# Editing an antibody Fv against an HPt domain-containing protein

The surface this antibody Fv covered on its target, an HPt domain-containing protein from Eubacteriales, was mostly helical. It combined a patch of methionine and phenylalanine side chains with a short loop and several polar and basic neighbours.

Target sequence: MDDFERIFEAYGADYQVTLGRFMGNRKMYMKFLGMLFQDENLSKLGDALEQGDMTSAFEAAHTLKGVTGNMGLTPLYDAVCTIVEPLRTGEDREDYTKMYEDVCRQFKRAEKLRADLAEISE

Starting Fv: VH: QVQLVQSGAEVKKPGSSVKVSCKASGYTFTSYGISWVRQAPGQGLEYLGIIYPKLDMINYNEKFKGRVTITADKSTSTAYMELSSLRSEDTAVYYCARGEFSFSAPDYDLDVWGQGTMVTVSS VL: DVVMTQSPLSLPVTLGQPASISCRSSQSLSDGVANNFLYWFQQRPGQSPRRLIYEASNRDSGVPDRFSGSGSGTDFTLKISRVEAEDVGVYYCMQGFIGPPTFGQGTKLEIK

Structure prediction before any mutation:
């Protein structure tokens, strides 16, 4: 197990399953991973929740769920799934802000993963 | 409307190389990956590799041991596949096929296919 | 590589009767969120393959509704409710989840 695989799995993700989707191409994985952090859906989710726009919040969260799941970012994916489900039905909840804060915390952990992987890939 | 038009049939000797072109039209070339698939006479389908022109990235099937080279020219919306060190078992119809490129994950869907290019390798 | 196994390999069918083709993968093709990266292609005699079904169950534009795909995980089925003469050809399943994509052996459908 090399440093890339070790760091990836220490984050809480499954290396073999995830990288298998990319034909084992780490450069391709890193390119897609970089695009996640250029994606505006996290800020769109926050803005929609602040405005009480549950339709827009669901769309942003659902997009994040798809992307984070496909990238194998299990801790972040799980946090996104937690907020997606009540948004899917438009459930009235007082804890959406806490759920969003959890997503943001997991997003920062995934940003650190990207940075750590980028450093060793040179 | 959407079309992938390939270059014509080729007859080659063992040990030589072949380069097949695939001209795309009717869509935004950089929005799709271009895959190459071959089919030996009376046989099934075998995947060679894919190019993502937007990313300038290429993936090859390891079975070809570096004999395949895939390129694209964005200015002409044309993809190319070159197979070197040809053997008789490389005799096949070679297809290009596109799949929509998504930033969310790679998939290997093949929604539109070229007409095929017969490559015959004989001594 | 993921092994794709089709059954049957030869499928003689009487016009107007149903046909069913099975495809099994050596590993799951599910992303865990209801997507299954399984595709069906039709290759008529002398032609290129044509996509019929994408993501296990979605019919491509212009494909007749007598074609349907179903299944998840490792077991998938293509059904033709009433076979017509134009349906003659070879049918392939393909997985597009784990690279390189791999194909089943093909099922030759013919009118008996």
């Amino acid at each position: 197990m090399d440093d890339f695989e070790r760091i990836f799995e220490a984050y809480g993700a499954d290396y073999q399953v995830t990288l298998g989707r990319f034909m084992g191409n780490r450069k391709m994985y890193m390119k897609f991973l970089g695009m996640l952090f250029q994606d505006e859906n996290l800020s769109k989710l926050g803005d929609a929740l602040e405005q009480g726009d549950m339709t827009s919040a669901f769309e942003a969260a659902h997009t994040l769920k798809g992307v984070t799941g496909n990238m194998g970012l299990t801790p972040l994916y799980d946090a996104v799934c937690t907020i997606v489900e009540p948004l899917r039905t438009g459930e009235d909840r007082e804890d959406y802000t806490k759920m969003y804060e959890d997503v943001c915390r997991q997003f920062k952990r995934a940003e650190k993963l990207r940075a750590d992987l980028a450093e060793i890939s040179e | 409307q959407v079309q992938l038009v390939q270059s014509g049939a080729e007859v080659k000797k063992p040990g030589s190389s072949v380069k097949v072109s695939c001209k795309a039209s009717g869509y935004t070339f950089t929005s799709y990956g271009i895959s190459w698939v071959r089919q030996a006479p009376g046989q099934g389908l075998e995947y060679l590799g894919i190019i993502y022109p937007k990313l300038d990235m290429i993936n090859y099937n390891e079975k070809f041991k570096g004999r395949v080279t895939i390129t694209a020219d964005k200015s002409t919306s044309t993809a190319y596949m070159e197979l070197s060190s040809l053997r008789s078992e490389d005799t096949a119809v070679y297809y290009c096929a596109r799949g929509e490129f998504s930033f969310s994950a790679p998939d290997y869907d093949l929604d539109v296919w070229g007409q095929g290019t017969m490559v015959t390798v004989s001594s | 590589d993921v092994v794709m196994t089709q059954s049957p390999l030869s499928l003689p069918v009487t016009l107007g009767q149903p046909a069913s083709i099975s495809c099994r993968s050596s590993q799951s093709l599910s992303d865990g969120v209801a997507n299954n990266f399984l595709y069906w292609f039709q290759q008529r005699p002398g032609q290129s393959p044509r996509r019929l079904i994408y993501e296990a169950s979605n019919r491509d534009s212009g494909v007749p509704d007598r074609f349907s795909g179903s299944g998840s995980g490792t077991d998938f089925t293509l059904k033709i409710s009433r076979v017509e003469a134009e349906d003659v050809g070879v049918y392939y399943c393909m997985q597009g989840f784990i690279g390189p994509p791999t194909f089943g052996q093909g099922t030759k459908l013919e009118i008996k």

All structures and changes in binding described here came from computation, with nothing measured at the bench. Numbering runs sequentially along each chain.

In the starting model, heavy-chain CDR-H2 lay along the target from M23 to M35, while CDR-H3 reached across to V67 and N70. Light-chain CDR-L3 met target G20, R21 and M23, and CDR-L1 touched target K65 and Y77. Each step was compared with the baseline, meaning the best design up to then.

## Step 1: heavy-chain N59D/Y108A

N59D/Y108A scored below the baseline. In CDR-H2, N59 had hydrogen-bonded to target N25, and in CDR-H3, Y108 had bonded to the backbone of target R21. Both also touched target M23. The variant could not be placed reliably. Losing the tyrosine ring or charging position 59 could each have been responsible.

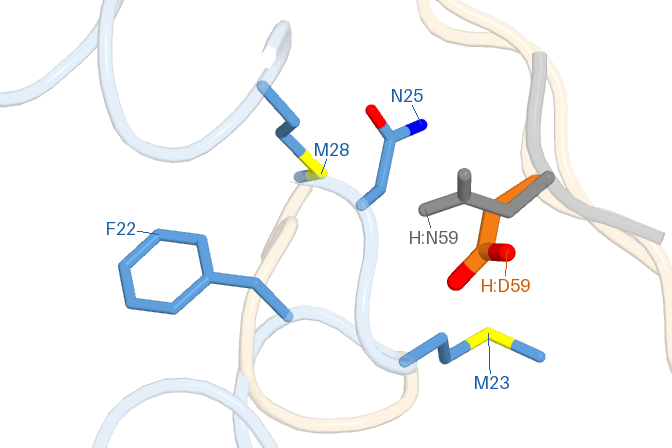
Heavy-chain N59D, laid onto the earlier design's pose near target F22, M23, N25 and M28, with the old side chain gray, the new one orange and target residues blue. Only one of the repeated predictions is pictured each time, with dashes for its possible hydrogen bonds; the text goes by what most predictions agree on, which may be fewer bonds.

## Step 2: heavy-chain A105E and light-chain I98E

This pair came out behind in the prediction. Heavy-chain A105 had rested against target N70, and light-chain I98 against target G20. No dependable pose emerged, perhaps because a glutamate is costly to strip of water at such close contacts.

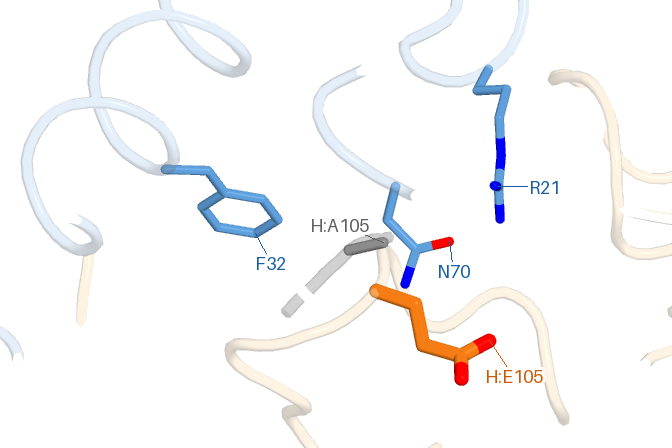
Heavy-chain A105E beside target R21, F32 and N70.

## Step 3: heavy-chain S102T and light-chain G99H

The modelled interface deteriorated with these edits. Heavy-chain S102 had only grazed target F32, whereas light-chain G99 had shared a backbone-to-backbone hydrogen bond with target G20. Histidine may have crowded that close approach, but the variant's placement was uncertain and neither edit was tested alone.

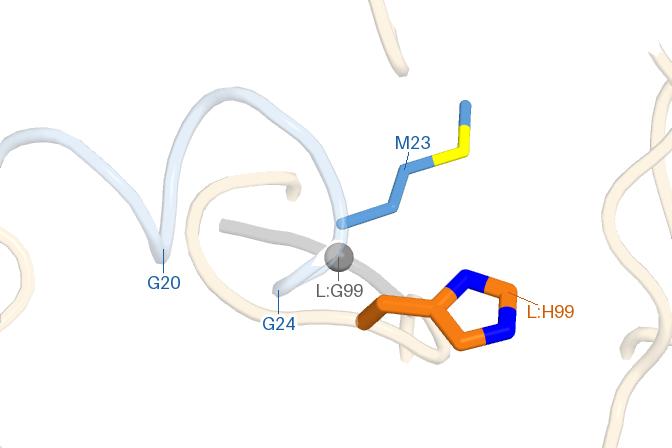
Light-chain G99H beside target G20, M23 and G24.

## Step 4: heavy-chain F103L

F103L scored far above the baseline and was carried forward. Phenylalanine at this CDR-H3 position had contacted only target M35. Leucine nestled among target F32, M35, V67 and M71, and its backbone hydrogen-bonded to target N70. The smaller, branched side chain probably fitted between the helices better than a rigid ring.

Neighbouring contacts shifted too. Heavy-chain S104 exchanged its contact with target V67 for a backbone bond to N70, and heavy-chain Y108 gained a bond to the backbone of target M23.

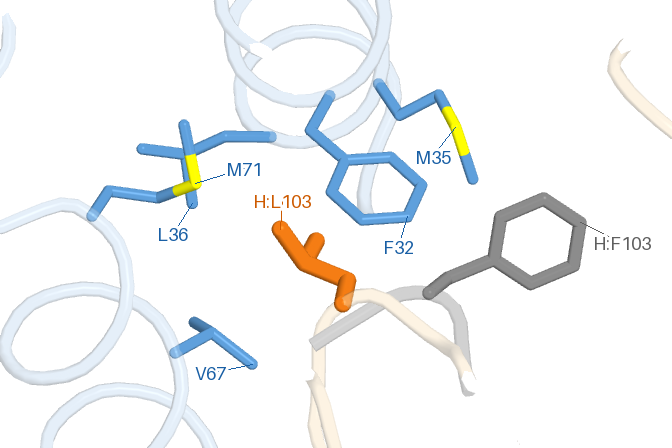
Heavy-chain F103L with target F32, M35, L36, V67 and M71.

## Step 5: light-chain F97E

F97E came out far behind the new baseline in the prediction. The CDR-L3 phenylalanine had lain against target R21. Although glutamate can pair with arginine, no credible pose resulted, suggesting that a broad, flat surface mattered more here than opposite charge.

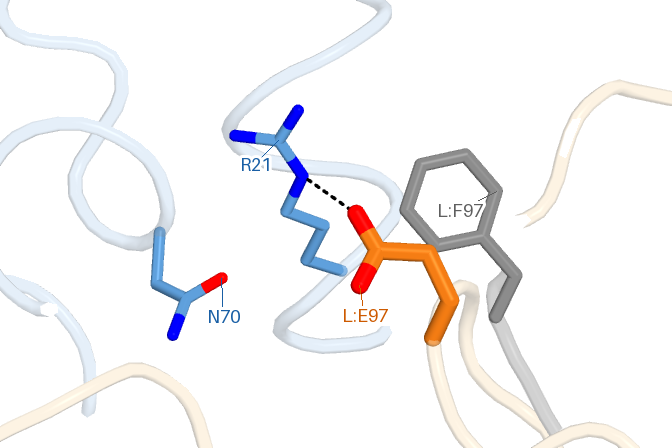
Light-chain F97E with target R21 and N70.

## Step 6: light-chain P100I

With P100I, the modelled interface deteriorated sharply. Proline had touched target M23, and the variant had no well-defined binding mode. Isoleucine is also nonpolar, so the loss may reflect proline's compact shape or its restraint of the CDR-L3 backbone.

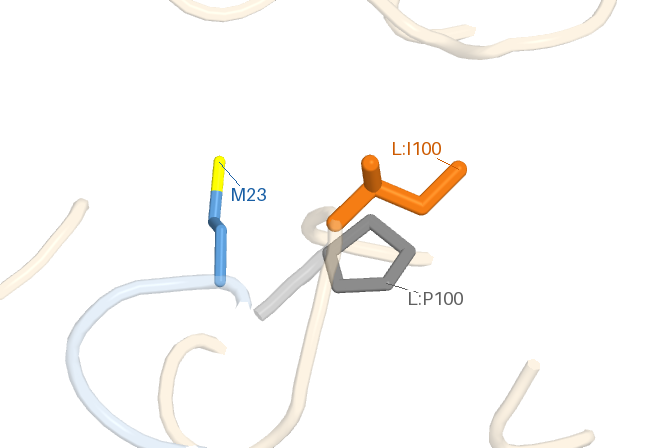
Light-chain P100I next to target M23.

## Step 7: heavy-chain N59Y/Y108L

N59Y/Y108L scored far below the baseline. N59 had bonded to target N25, and Y108 to the backbones of target R21 and M23. Leucine lacks the hydroxyl for those bonds, and tyrosine may have been too bulky at 59. Without a trustworthy pose, either explanation remained possible.

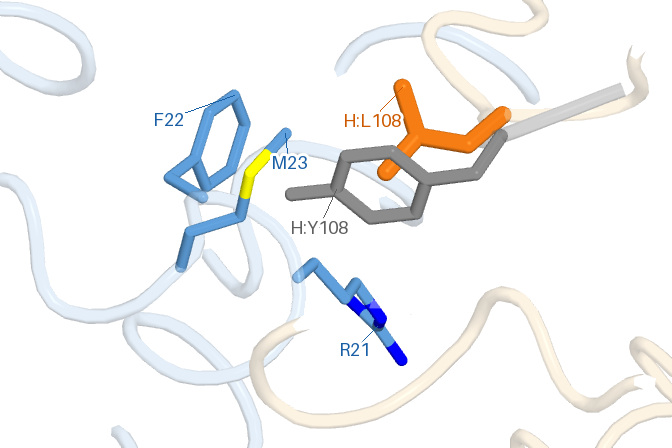
Heavy-chain Y108L with target R21, F22 and M23.

## Step 8: heavy-chain N59Q

The prediction put N59Q behind the baseline. Asparagine had touched target M23 and bonded to N25. Glutamine instead touched target M28 and bonded to the F22 backbone, while heavy-chain Y47 picked up target M23. The extra methylene apparently carried the amide away from a more useful partner.

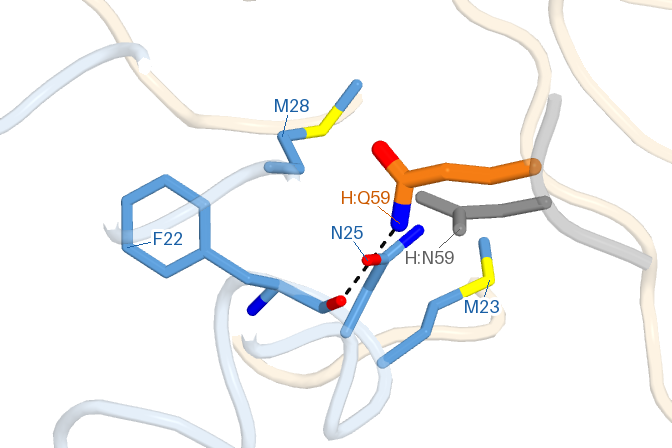
Heavy-chain N59Q among target F22, M23, N25 and M28.

## Step 9: heavy-chain S104V

S104V made the modelled interface deteriorate greatly. Serine's backbone bond to target N70 disappeared, and valine merely brushed target G66 and N70. Next door, heavy-chain L103 lost target F32, V67 and M71. Branching so near the backbone probably displaced this part of CDR-H3.

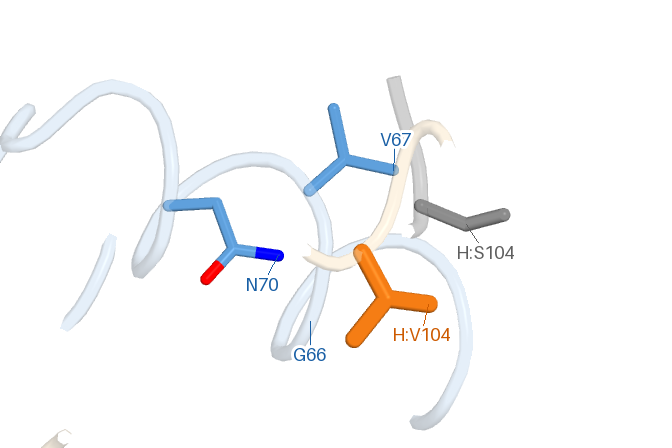
Heavy-chain S104V beside target G66, V67 and N70.

## Step 10: heavy-chain L103V

L103V scored far below the baseline. Leucine had spanned target F32, M35, V67 and M71, whereas the valine variant could not be positioned with confidence. Valine was probably too short to bridge the helices, just as phenylalanine had seemed too bulky.

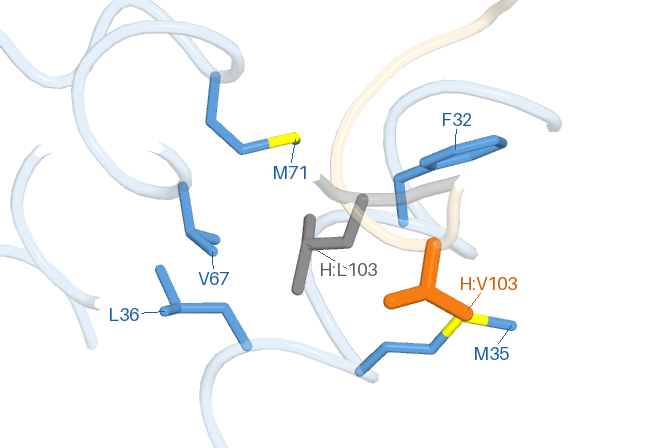
Heavy-chain L103V with target F32, M35, L36, V67 and M71.

## Step 11: heavy-chain I58A and light-chain I98M

Together these came out ahead in the prediction and joined F103L in the baseline. Heavy-chain position 58 stayed marginal to the interface, and light-chain M98 touched target G20 as isoleucine had.

The main changes lay elsewhere. Heavy-chain N59 gained target M28 and a bond to the F22 backbone, and heavy-chain F101 reached target M35. Meanwhile, heavy-chain L103 lost target M71, and heavy-chain Y108 its bond to target M23. The loops may have settled differently, but neither edit could be credited alone.

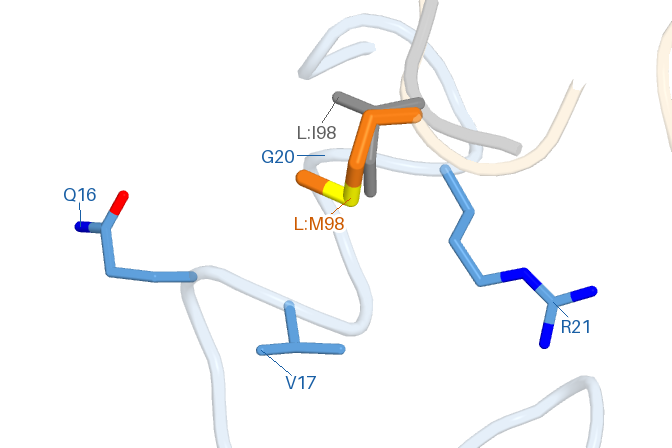
Light-chain I98M near target Q16, V17, G20 and R21.

## Step 12: heavy-chain N59I and light-chain P100V

This combination scored far below the baseline. Heavy-chain I59 still touched target M23, N25 and M28, but lacked asparagine's hydrogen bonds to N25 and F22. Light-chain V100 hardly reached target M23, and heavy-chain S104 lost its bond to target N70. New contacts elsewhere, including a backbone bond from heavy-chain L55 to target K31, evidently did not compensate.

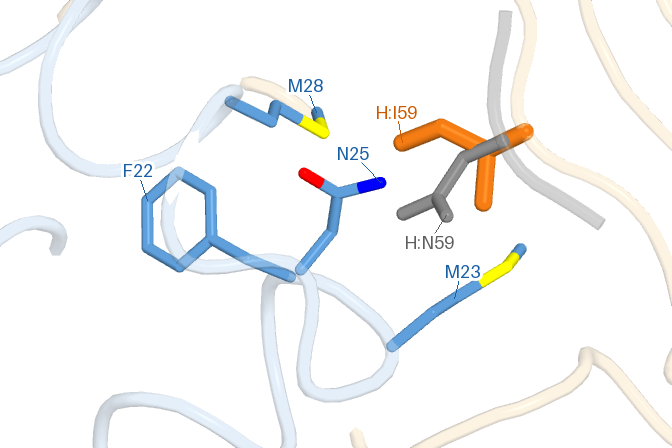
Heavy-chain N59I among target F22, M23, N25 and M28.

## Step 13: light-chain F97M

The modelled interface deteriorated with F97M. Methionine only skimmed target R21, where phenylalanine had made steady contact. Taken with F97E, this suggested that the arginine favored an aromatic ring over a flexible chain, whether charged or nonpolar.

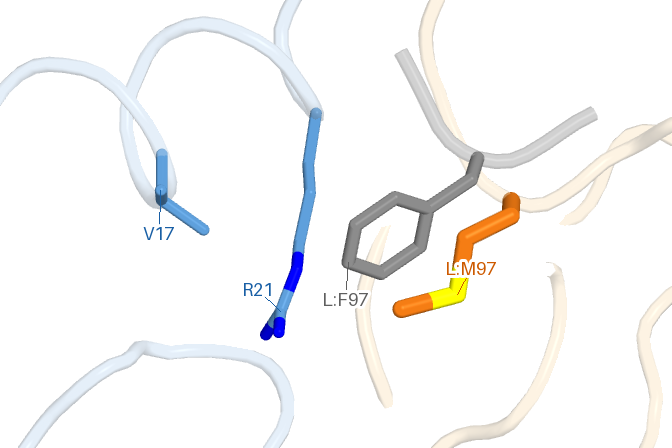
Light-chain F97M beside target V17 and R21.

## Step 14: heavy-chain D107L

D107L scored above the baseline and was kept. The CDR-H3 aspartate had made no lasting target contact, whereas leucine leaned on target R21 and F22. Heavy-chain S104 also gained target G66, and the backbone of heavy-chain A105 bonded to target N70. Leucine probably covered nonpolar surface that aspartate could not use.

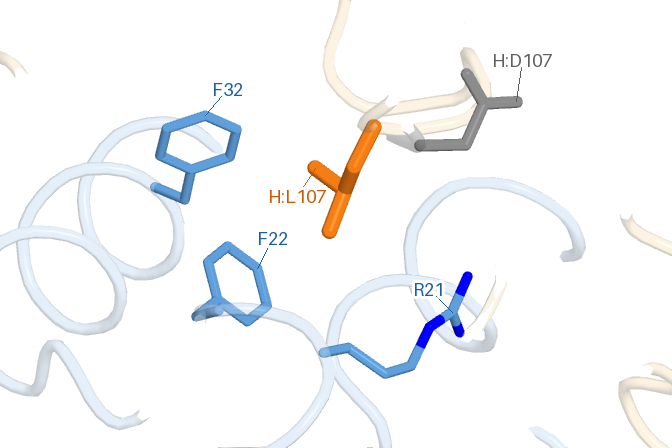
Heavy-chain D107L with target R21, F22 and F32.

## The final design and what the predictions favor

The best design carried heavy-chain I58A/F103L/D107L and light-chain I98M. It scored far above the start, with a confidently predicted interface.

Final Fv: VH: QVQLVQSGAEVKKPGSSVKVSCKASGYTFTSYGISWVRQAPGQGLEYLGIIYPKLDMANYNEKFKGRVTITADKSTSTAYMELSSLRSEDTAVYYCARGEFSLSAPLYDLDVWGQGTMVTVSS VL: DVVMTQSPLSLPVTLGQPASISCRSSQSLSDGVANNFLYWFQQRPGQSPRRLIYEASNRDSGVPDRFSGSGSGTDFTLKISRVEAEDVGVYYCMQGFMGPPTFGQGTKLEIK

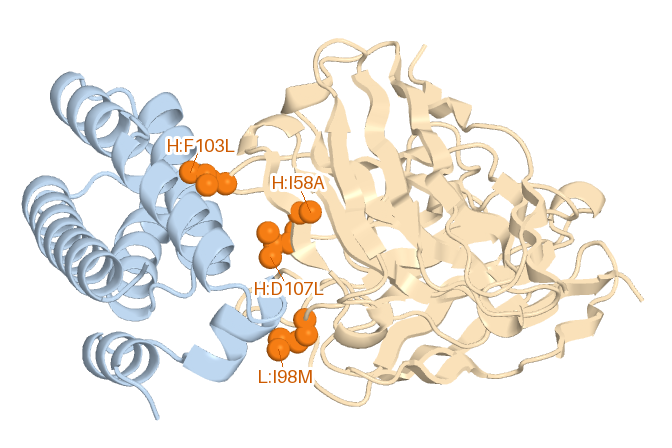
The whole final complex, with the target pale blue, the binder pale orange and side chains that differ from the start as orange spheres.

On the heavy chain, the predictions favor leucine at 103 against target F32, M35 and V67, and leucine at 107 against target R21 and F22. They also favor small residues at 104 and 105, whose backbones bonded to target N70. Asparagine suits 59, facing target N25, and tyrosine appears to suit 108, although it was only replaced in paired edits.

On the light chain, they favor phenylalanine at 97 against target R21 and proline at 100 against target M23. Paired edits give more tentative support to methionine at 98 and glycine at 99, beside target G20.

The changes to avoid, on this evidence, are valine at heavy-chain 103 or 104, loss of the short amide at heavy-chain 59, and acidic residues at close contacts, even next to the target's arginine.